# Replacements in a nanobody against an HPt domain-containing protein

The starting design is a nanobody that lays its framework and CDR loops across helices of its target, an HPt domain-containing protein from unclassified Elusimicrobiota.

Starting nanobody: QVKLEESGGGLVQAGGSLRLSCAASERLSGHYIMAWFRQAPGAEREFVAVIDWSDGSTYYADSVKGRFTISRDNAKVTVYLQMNNLKREDTAVYFCAVERRTTPNDTPGPKGYWGQGTQVTVSS

Target: MIPGKGYPQSRVDIETLERLSEFGGKKVTIEMIRLFIAYTPNRLKECCDGFYAKNARAVEVAAHSLRSTCGQMGVFGMQKLAEEIEGAAETKSLDGLEPLVTRLVKEFDAVKLELEVKKMELEAGG

Folding the sequences together gives this model.
Amino acid sequence: MIPGKGYPQSRVDIETLERLSEFGGKKVTIEMIRLFIAYTPNRLKECCDGFYAKNARAVEVAAHSLRSTCGQMGVFGMQKLAEEIEGAAETKSLDGLEPLVTRLVKEFDAVKLELEVKKMELEAGG
Amino acid sequence: QVKLEESGGGLVQAGGSLRLSCAASERLSGHYIMAWFRQAPGAEREFVAVIDWSDGSTYYADSVKGRFTISRDNAKVTVYLQMNNLKREDTAVYFCAVERRTTPNDTPGPKGYWGQGTQVTVSS
């Protein structure tokens, strides 16, 4: 028993995913989850590589893409991080961004697990 | 063909504890997650807890946080659910499930294996 130890809050907005299911059905939502999980690592890598290469444009482009797809999927914590990174990169200032880039990558690990659970639920519930 | 076998269910008094086990009939290749779901009479199946087999990361439904703990046996394809401070609303059939982690090459459709379930009944 570990009361008081921090438990992760849900990082995926269930209402957003439910609206996706209402408009496109469970199959569309399952596929969107699959694509998000499959391709977000590429955008994260581009963001990280751009940051360490001091390539503000590369960071801006990757962060812009992440902001968009995270918003579409209801992953609002990552969306906010991507928005902050995009804004800084747009002004060509990458100073102080390393913690945000690092946290973005770590947040995705948790988000991925939550989305896989949601995918399992959708696949089982028919 | 993988089979999942749950055990450890039963009747328990409110405030009590139970430990559920789920064993896979064979080793699964690659990266996978194992999860517990439950279904109360007249309700839809709901998520309880999940563990990422490779790194041990966990995630819990809000209703069980702080009371339930999912864990794994590193030597076996077995996952456990330790349920403490049980309440009447925890009464349900508990299902174990396993699914391979999502990859870019995955096709749409069901990919996981589910057990037959084990009954947990919490009496006052």

Numbering runs sequentially along each chain, not by an antibody scheme. The binder's Ile33, Phe37, Phe47, Val50 and Tyr59 cover a hydrophobic strip formed by target Leu113, Val117 and Met120. CDR3 meets the target's charged Lys112, Glu116 and Lys119 and reaches across to its Arg34, Ile37 and Ala38.

All structures and outcomes here are computed predictions, and real binding may differ. Each trial alters the parent sequence, meaning the best nanobody so far.

## Asparagine in place of Val50

What does asparagine do at this CDR2 position? Predicted affinity falls sharply. Valine rests against target Leu113 and Val117, whereas the variant cannot be placed reliably. A polar amide is probably costly to bury against these hydrocarbon side chains.

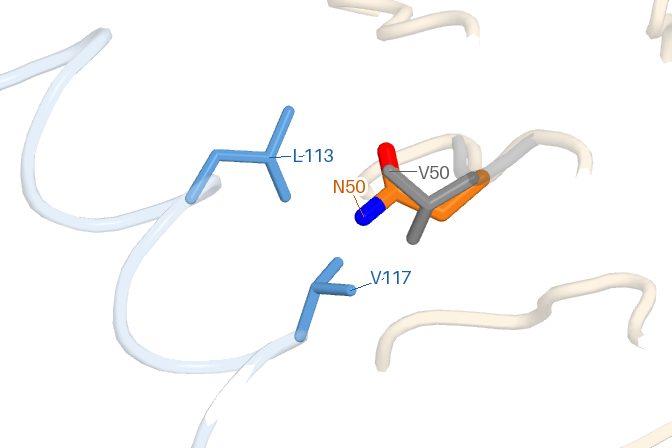
Asparagine (orange) in place of Val50 (gray), overlaid on the parent's pose, with target Leu113 and Val117 (blue). These views use one predicted model apiece and draw its polar contacts as dashes; a bond that most other predictions lack is treated as absent in the text.

## Tyrosine in place of Asp106

How does tyrosine fare at this CDR3 position? The predicted effect is strongly negative. Aspartate only grazes target Arg34, and the variant has no dependable pose. So slight a contact explains little, though the acid may support the loop's shape or attract the arginine.

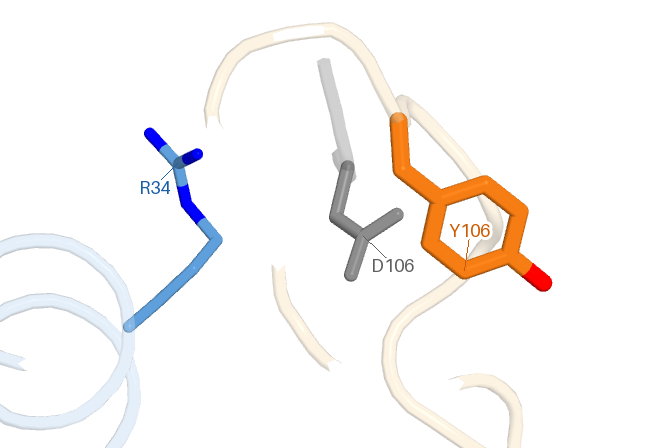
Tyrosine in place of Asp106, with target Arg34.

## Serine in place of Pro104

What follows when a rigid proline becomes serine? Predicted affinity is about the same. Contact with target Ala38 loosens, while binder Phe47 gains a backbone hydrogen bond to target Glu121. The proline ring appears dispensable.

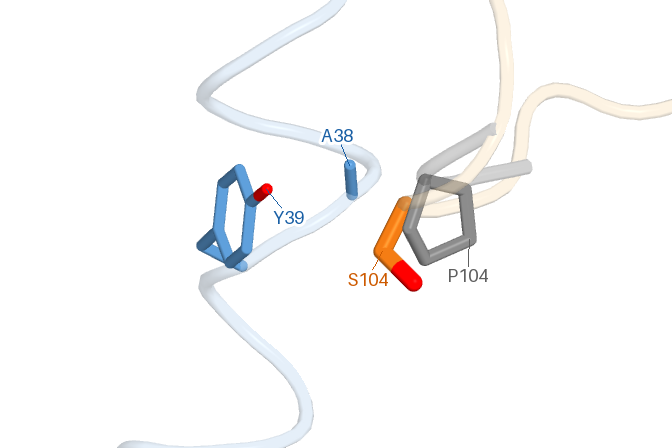
Serine in place of Pro104, with target Ala38 and Tyr39.

## Aspartate in place of Glu99, serine in place of Thr107

Do two conservative shortenings matter? The predicted effect is neutral. Aspartate keeps the salt bridge to target Lys119, the contact with Met120 and the like-charge approach to Glu123. Neither side chain at binder position 107 steadily touches the target.

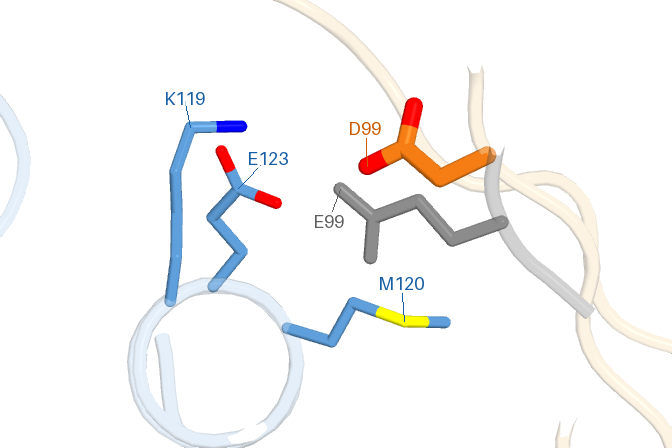
Aspartate in place of Glu99, with target Lys119, Met120 and Glu123.

## Proline in place of Tyr59, glutamate in place of Arg101

What comes of a proline in CDR2 and a charge reversal in CDR3? The variant is far less likely to bind, by the model. In the parent sequence, Tyr59 lies against target Leu113 and Glu114, and Arg101 pairs with target Glu116. No trustworthy pose remains. Proline may distort its strand, or the new acid may repel Glu116, but the two cannot be separated.

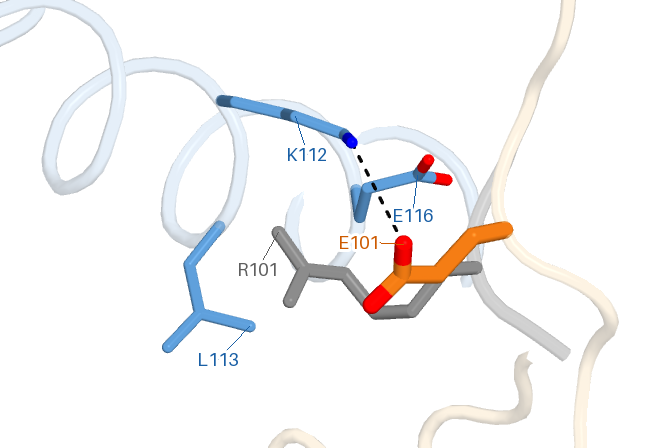
Glutamate in place of Arg101, with target Lys112, Leu113 and Glu116.

## Tryptophan in place of Ile33, tyrosine in place of Arg101

How does the interface take two aromatic replacements? Predicted affinity is much lower. Ile33 fits against target Glu116 and Met120, and Arg101 supplies a salt bridge. The variant's placement is uncertain, so crowding by the rings is only a plausible explanation.

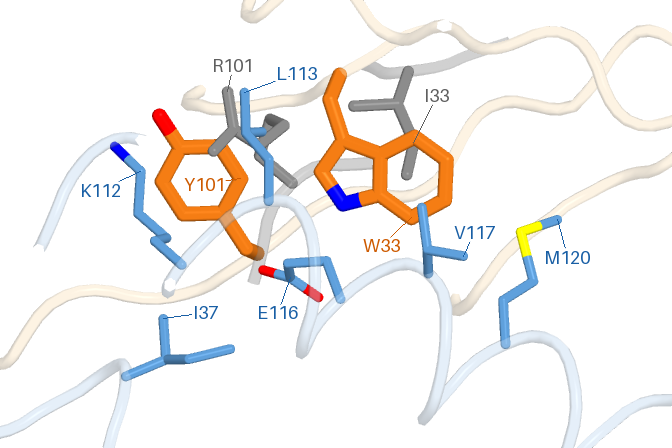
Tryptophan in place of Ile33 and tyrosine in place of Arg101, with target Ile37, Lys112, Leu113, Glu116, Val117 and Met120.

## Serine in place of Ala35, alanine in place of Pro104

What do these two small side chains do? Together they are predicted to destabilize the complex severely. Binder Ala35 brushes target Met120 and Pro104 meets target Ala38, but the variant finds no convincing position. Since serine is tolerated at 104, suspicion falls on the new hydroxyl near Met120, without proof.

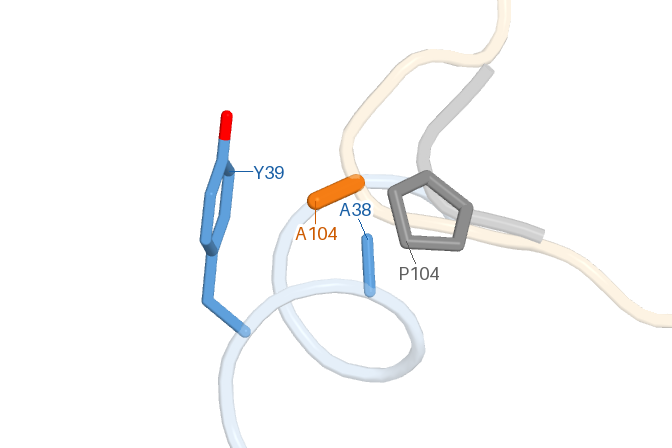
Alanine in place of Pro104, with target Ala38 and Tyr39.

## Threonine in place of Arg101

What if this long, charged side chain becomes short and neutral? Predicted affinity rises, and the variant becomes the parent sequence. Arginine forms a salt bridge with target Glu116 but also presses against the positive Lys112. Threonine touches both lightly, and binder Trp114 gains contact with target Met120. Relief of repulsion may outweigh the lost bridge.

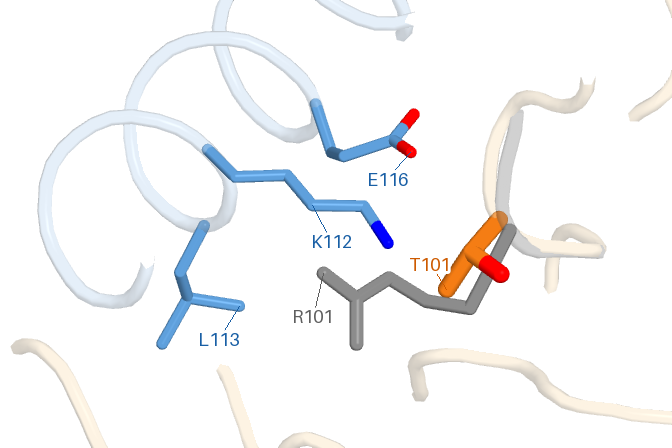
Threonine in place of Arg101, with target Lys112, Leu113 and Glu116.

## Methionine in place of Thr101

Does a longer neutral side chain change anything? Predicted affinity holds roughly steady, so threonine stays. Methionine lies more fully against target Lys112 and Glu116, and binder Phe47 gains a backbone hydrogen bond to target Glu121, but binder Trp114 loses target Met120. These changes may offset one another.

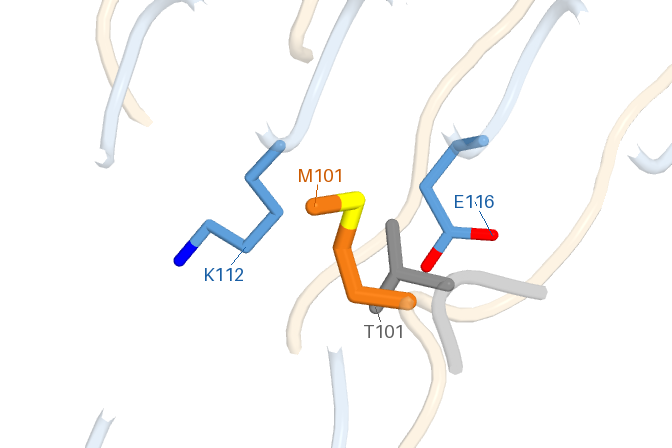
Methionine in place of Thr101, with target Lys112 and Glu116.

## Tyrosine in place of Lys111

What does a ring do late in CDR3? The predicted effect is negative. Tyrosine settles against target Glu123, which lysine only skims, while binder Trp114 loses target Met120. Giving up a positive charge near an acid may cost more than the ring gains.

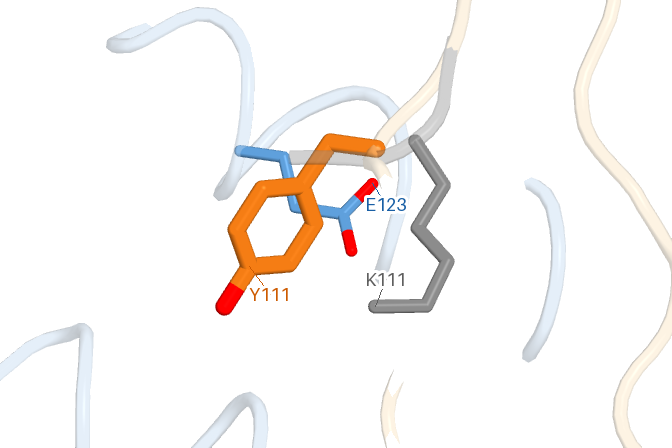
Tyrosine in place of Lys111, with target Glu123.

## Serine in place of Tyr59, aspartate in place of Gly109

How does removing a ring and adding an acid play out? Predicted affinity is lower. Serine keeps target Leu113 but loses Glu114, and aspartate lacks glycine's faint contact with target Glu123. Binder Thr102 also loses a hydrogen bond to target Glu116, and Trp114 leaves target Met120. The acid may unsettle CDR3, though either replacement could be responsible.

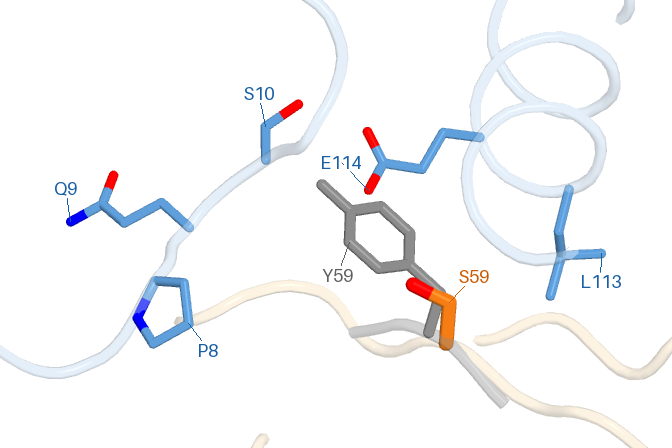
Serine in place of Tyr59, with target Pro8, Gln9, Ser10, Leu113 and Glu114.

## Proline in place of Asp52, arginine in place of Ser57

What happens when CDR2 takes both replacements? Predicted affinity falls steeply. Both original residues lightly touch target Leu113. Proline makes closer contact, arginine stays marginal, and binder Trp114 loses target Met120. These shifts hardly explain the size of the fall, which may reflect a strained loop.

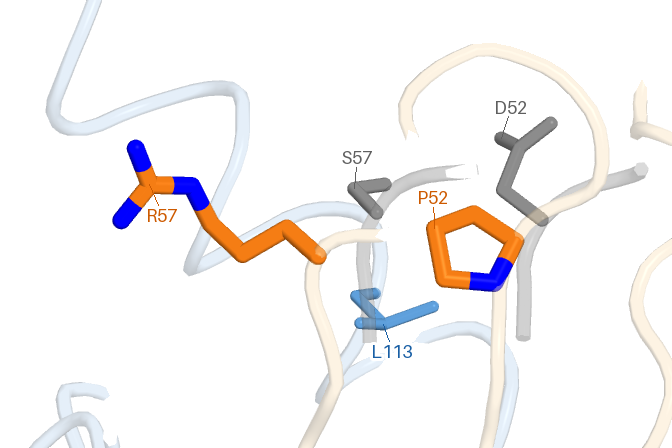
Proline in place of Asp52 and arginine in place of Ser57, with target Leu113.

## Alanine in place of Val50, glutamate in place of Lys111

What results from trimming one side chain and reversing another's charge? By the model, this variant is less likely to bind. Alanine scarcely reaches target Leu113 and Val117, although binder Ile33 and Tyr59 pick up contacts there. Glutamate loses touch with target Glu123, and binder Ile33 and Trp114 both leave target Met120. Looser packing and charge repulsion may each contribute.

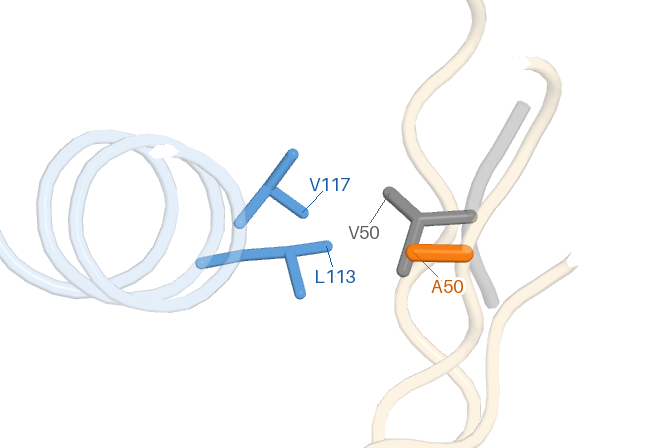
Alanine in place of Val50, with target Leu113 and Val117.

## Glycine in place of Tyr59, tyrosine in place of Thr102

What if CDR2 gives up a tyrosine and CDR3 receives one? Predicted affinity is far lower. Glycine retains only a trace of contact with target Leu113. Tyr102 still meets target Arg34, but loses threonine's contact with Ile37 and its hydrogen bonds to Glu116. New packing elsewhere apparently fails to compensate, and binder Asp55 nears the like-charged target Asp109.

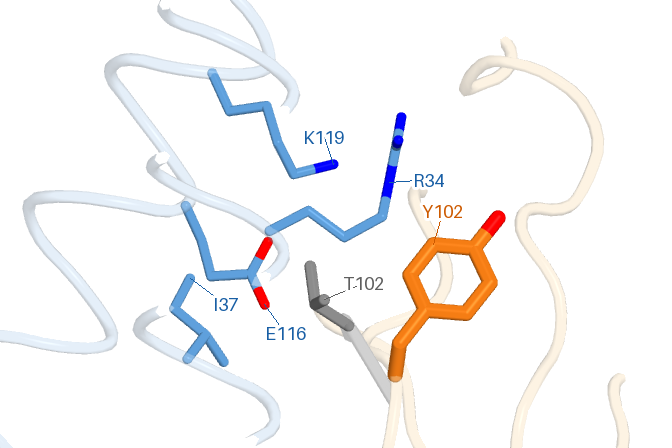
Tyrosine in place of Thr102, with target Arg34, Ile37, Glu116 and Lys119.

## Tryptophan in place of Thr102

How does a ring here fare on its own? It is predicted to destabilize the complex greatly. Tryptophan keeps target Arg34 but forfeits Ile37 and the hydrogen bonds to Glu116, while binder Trp114 loses target Met120. This single replacement suggests that the site between the helices suits a small hydrogen-bonding residue.

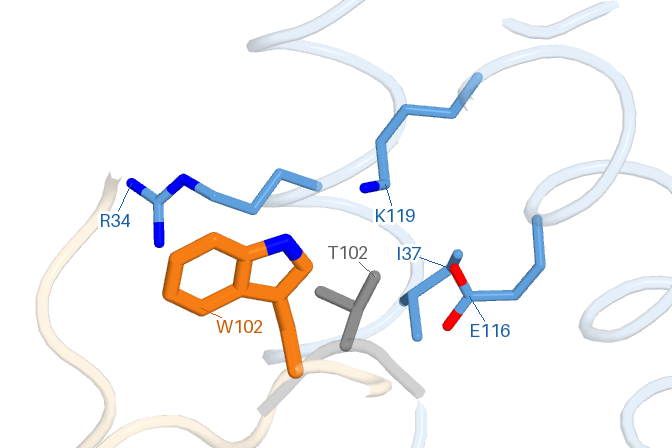
Tryptophan in place of Thr102, with target Arg34, Ile37, Glu116 and Lys119.

## Glutamine in place of Tyr59, lysine in place of Glu99

What do an amide in CDR2 and a charge reversal in CDR3 bring? The predicted effect is positive, and both enter the parent sequence. Glutamine gives up target Glu114, keeps Leu113 and hydrogen-bonds to the backbone of Ala110. Binder Glu99 pairs with target Lys119 but sits near the acidic Glu116 and Glu123. Lysine instead pairs with Glu116 and keeps the Met120 contact, at the price of lying near Lys119.

Binder Phe37 also gains target Val117, and Pro104 gains a backbone hydrogen bond to target Arg34. Better charge matching and the new hydrogen bonds may both help, but neither replacement is tested alone.

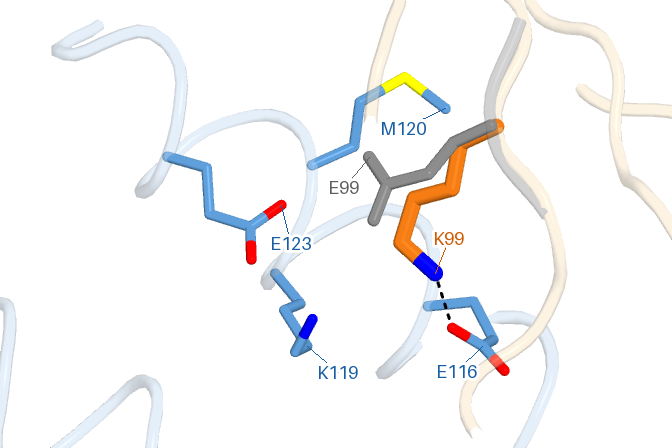
Lysine in place of Glu99, with target Glu116, Lys119, Met120 and Glu123.

## The resulting design and the target's preferences

The best design overall carries Gln59, Lys99 and Thr101. Its predicted affinity is much higher than the starting design's, with moderate confidence in the modelled interface.

Final nanobody: QVKLEESGGGLVQAGGSLRLSCAASERLSGHYIMAWFRQAPGAEREFVAVIDWSDGSTQYADSVKGRFTISRDNAKVTVYLQMNNLKREDTAVYFCAVKRTTTPNDTPGPKGYWGQGTQVTVSS

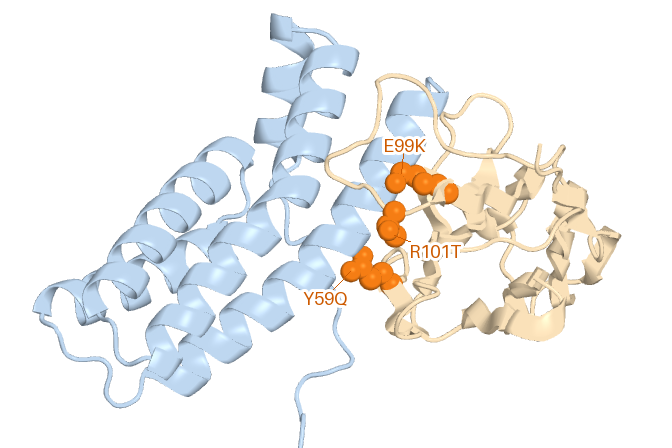
The final complex, with the target pale blue, the binder pale orange and the side chains that differ from the start as orange spheres.

The predictions favor hydrophobic cover for target Leu113, Val117 and Met120, supplied by binder Ile33, Phe37, Phe47, Val50 and Trp114. Around target Glu116, they favor a small hydrogen-bonding threonine at binder position 102, neutral threonine or methionine at 101, and lysine at 99 together with glutamine at 59.

They also favor keeping binder Asp106 and Lys111, although their contacts are light, and avoiding a polar side chain at 50 or a bulky ring at 102. Prolines in CDR2 and very small residues at 59 look unfavorable too, though that evidence comes only from paired replacements.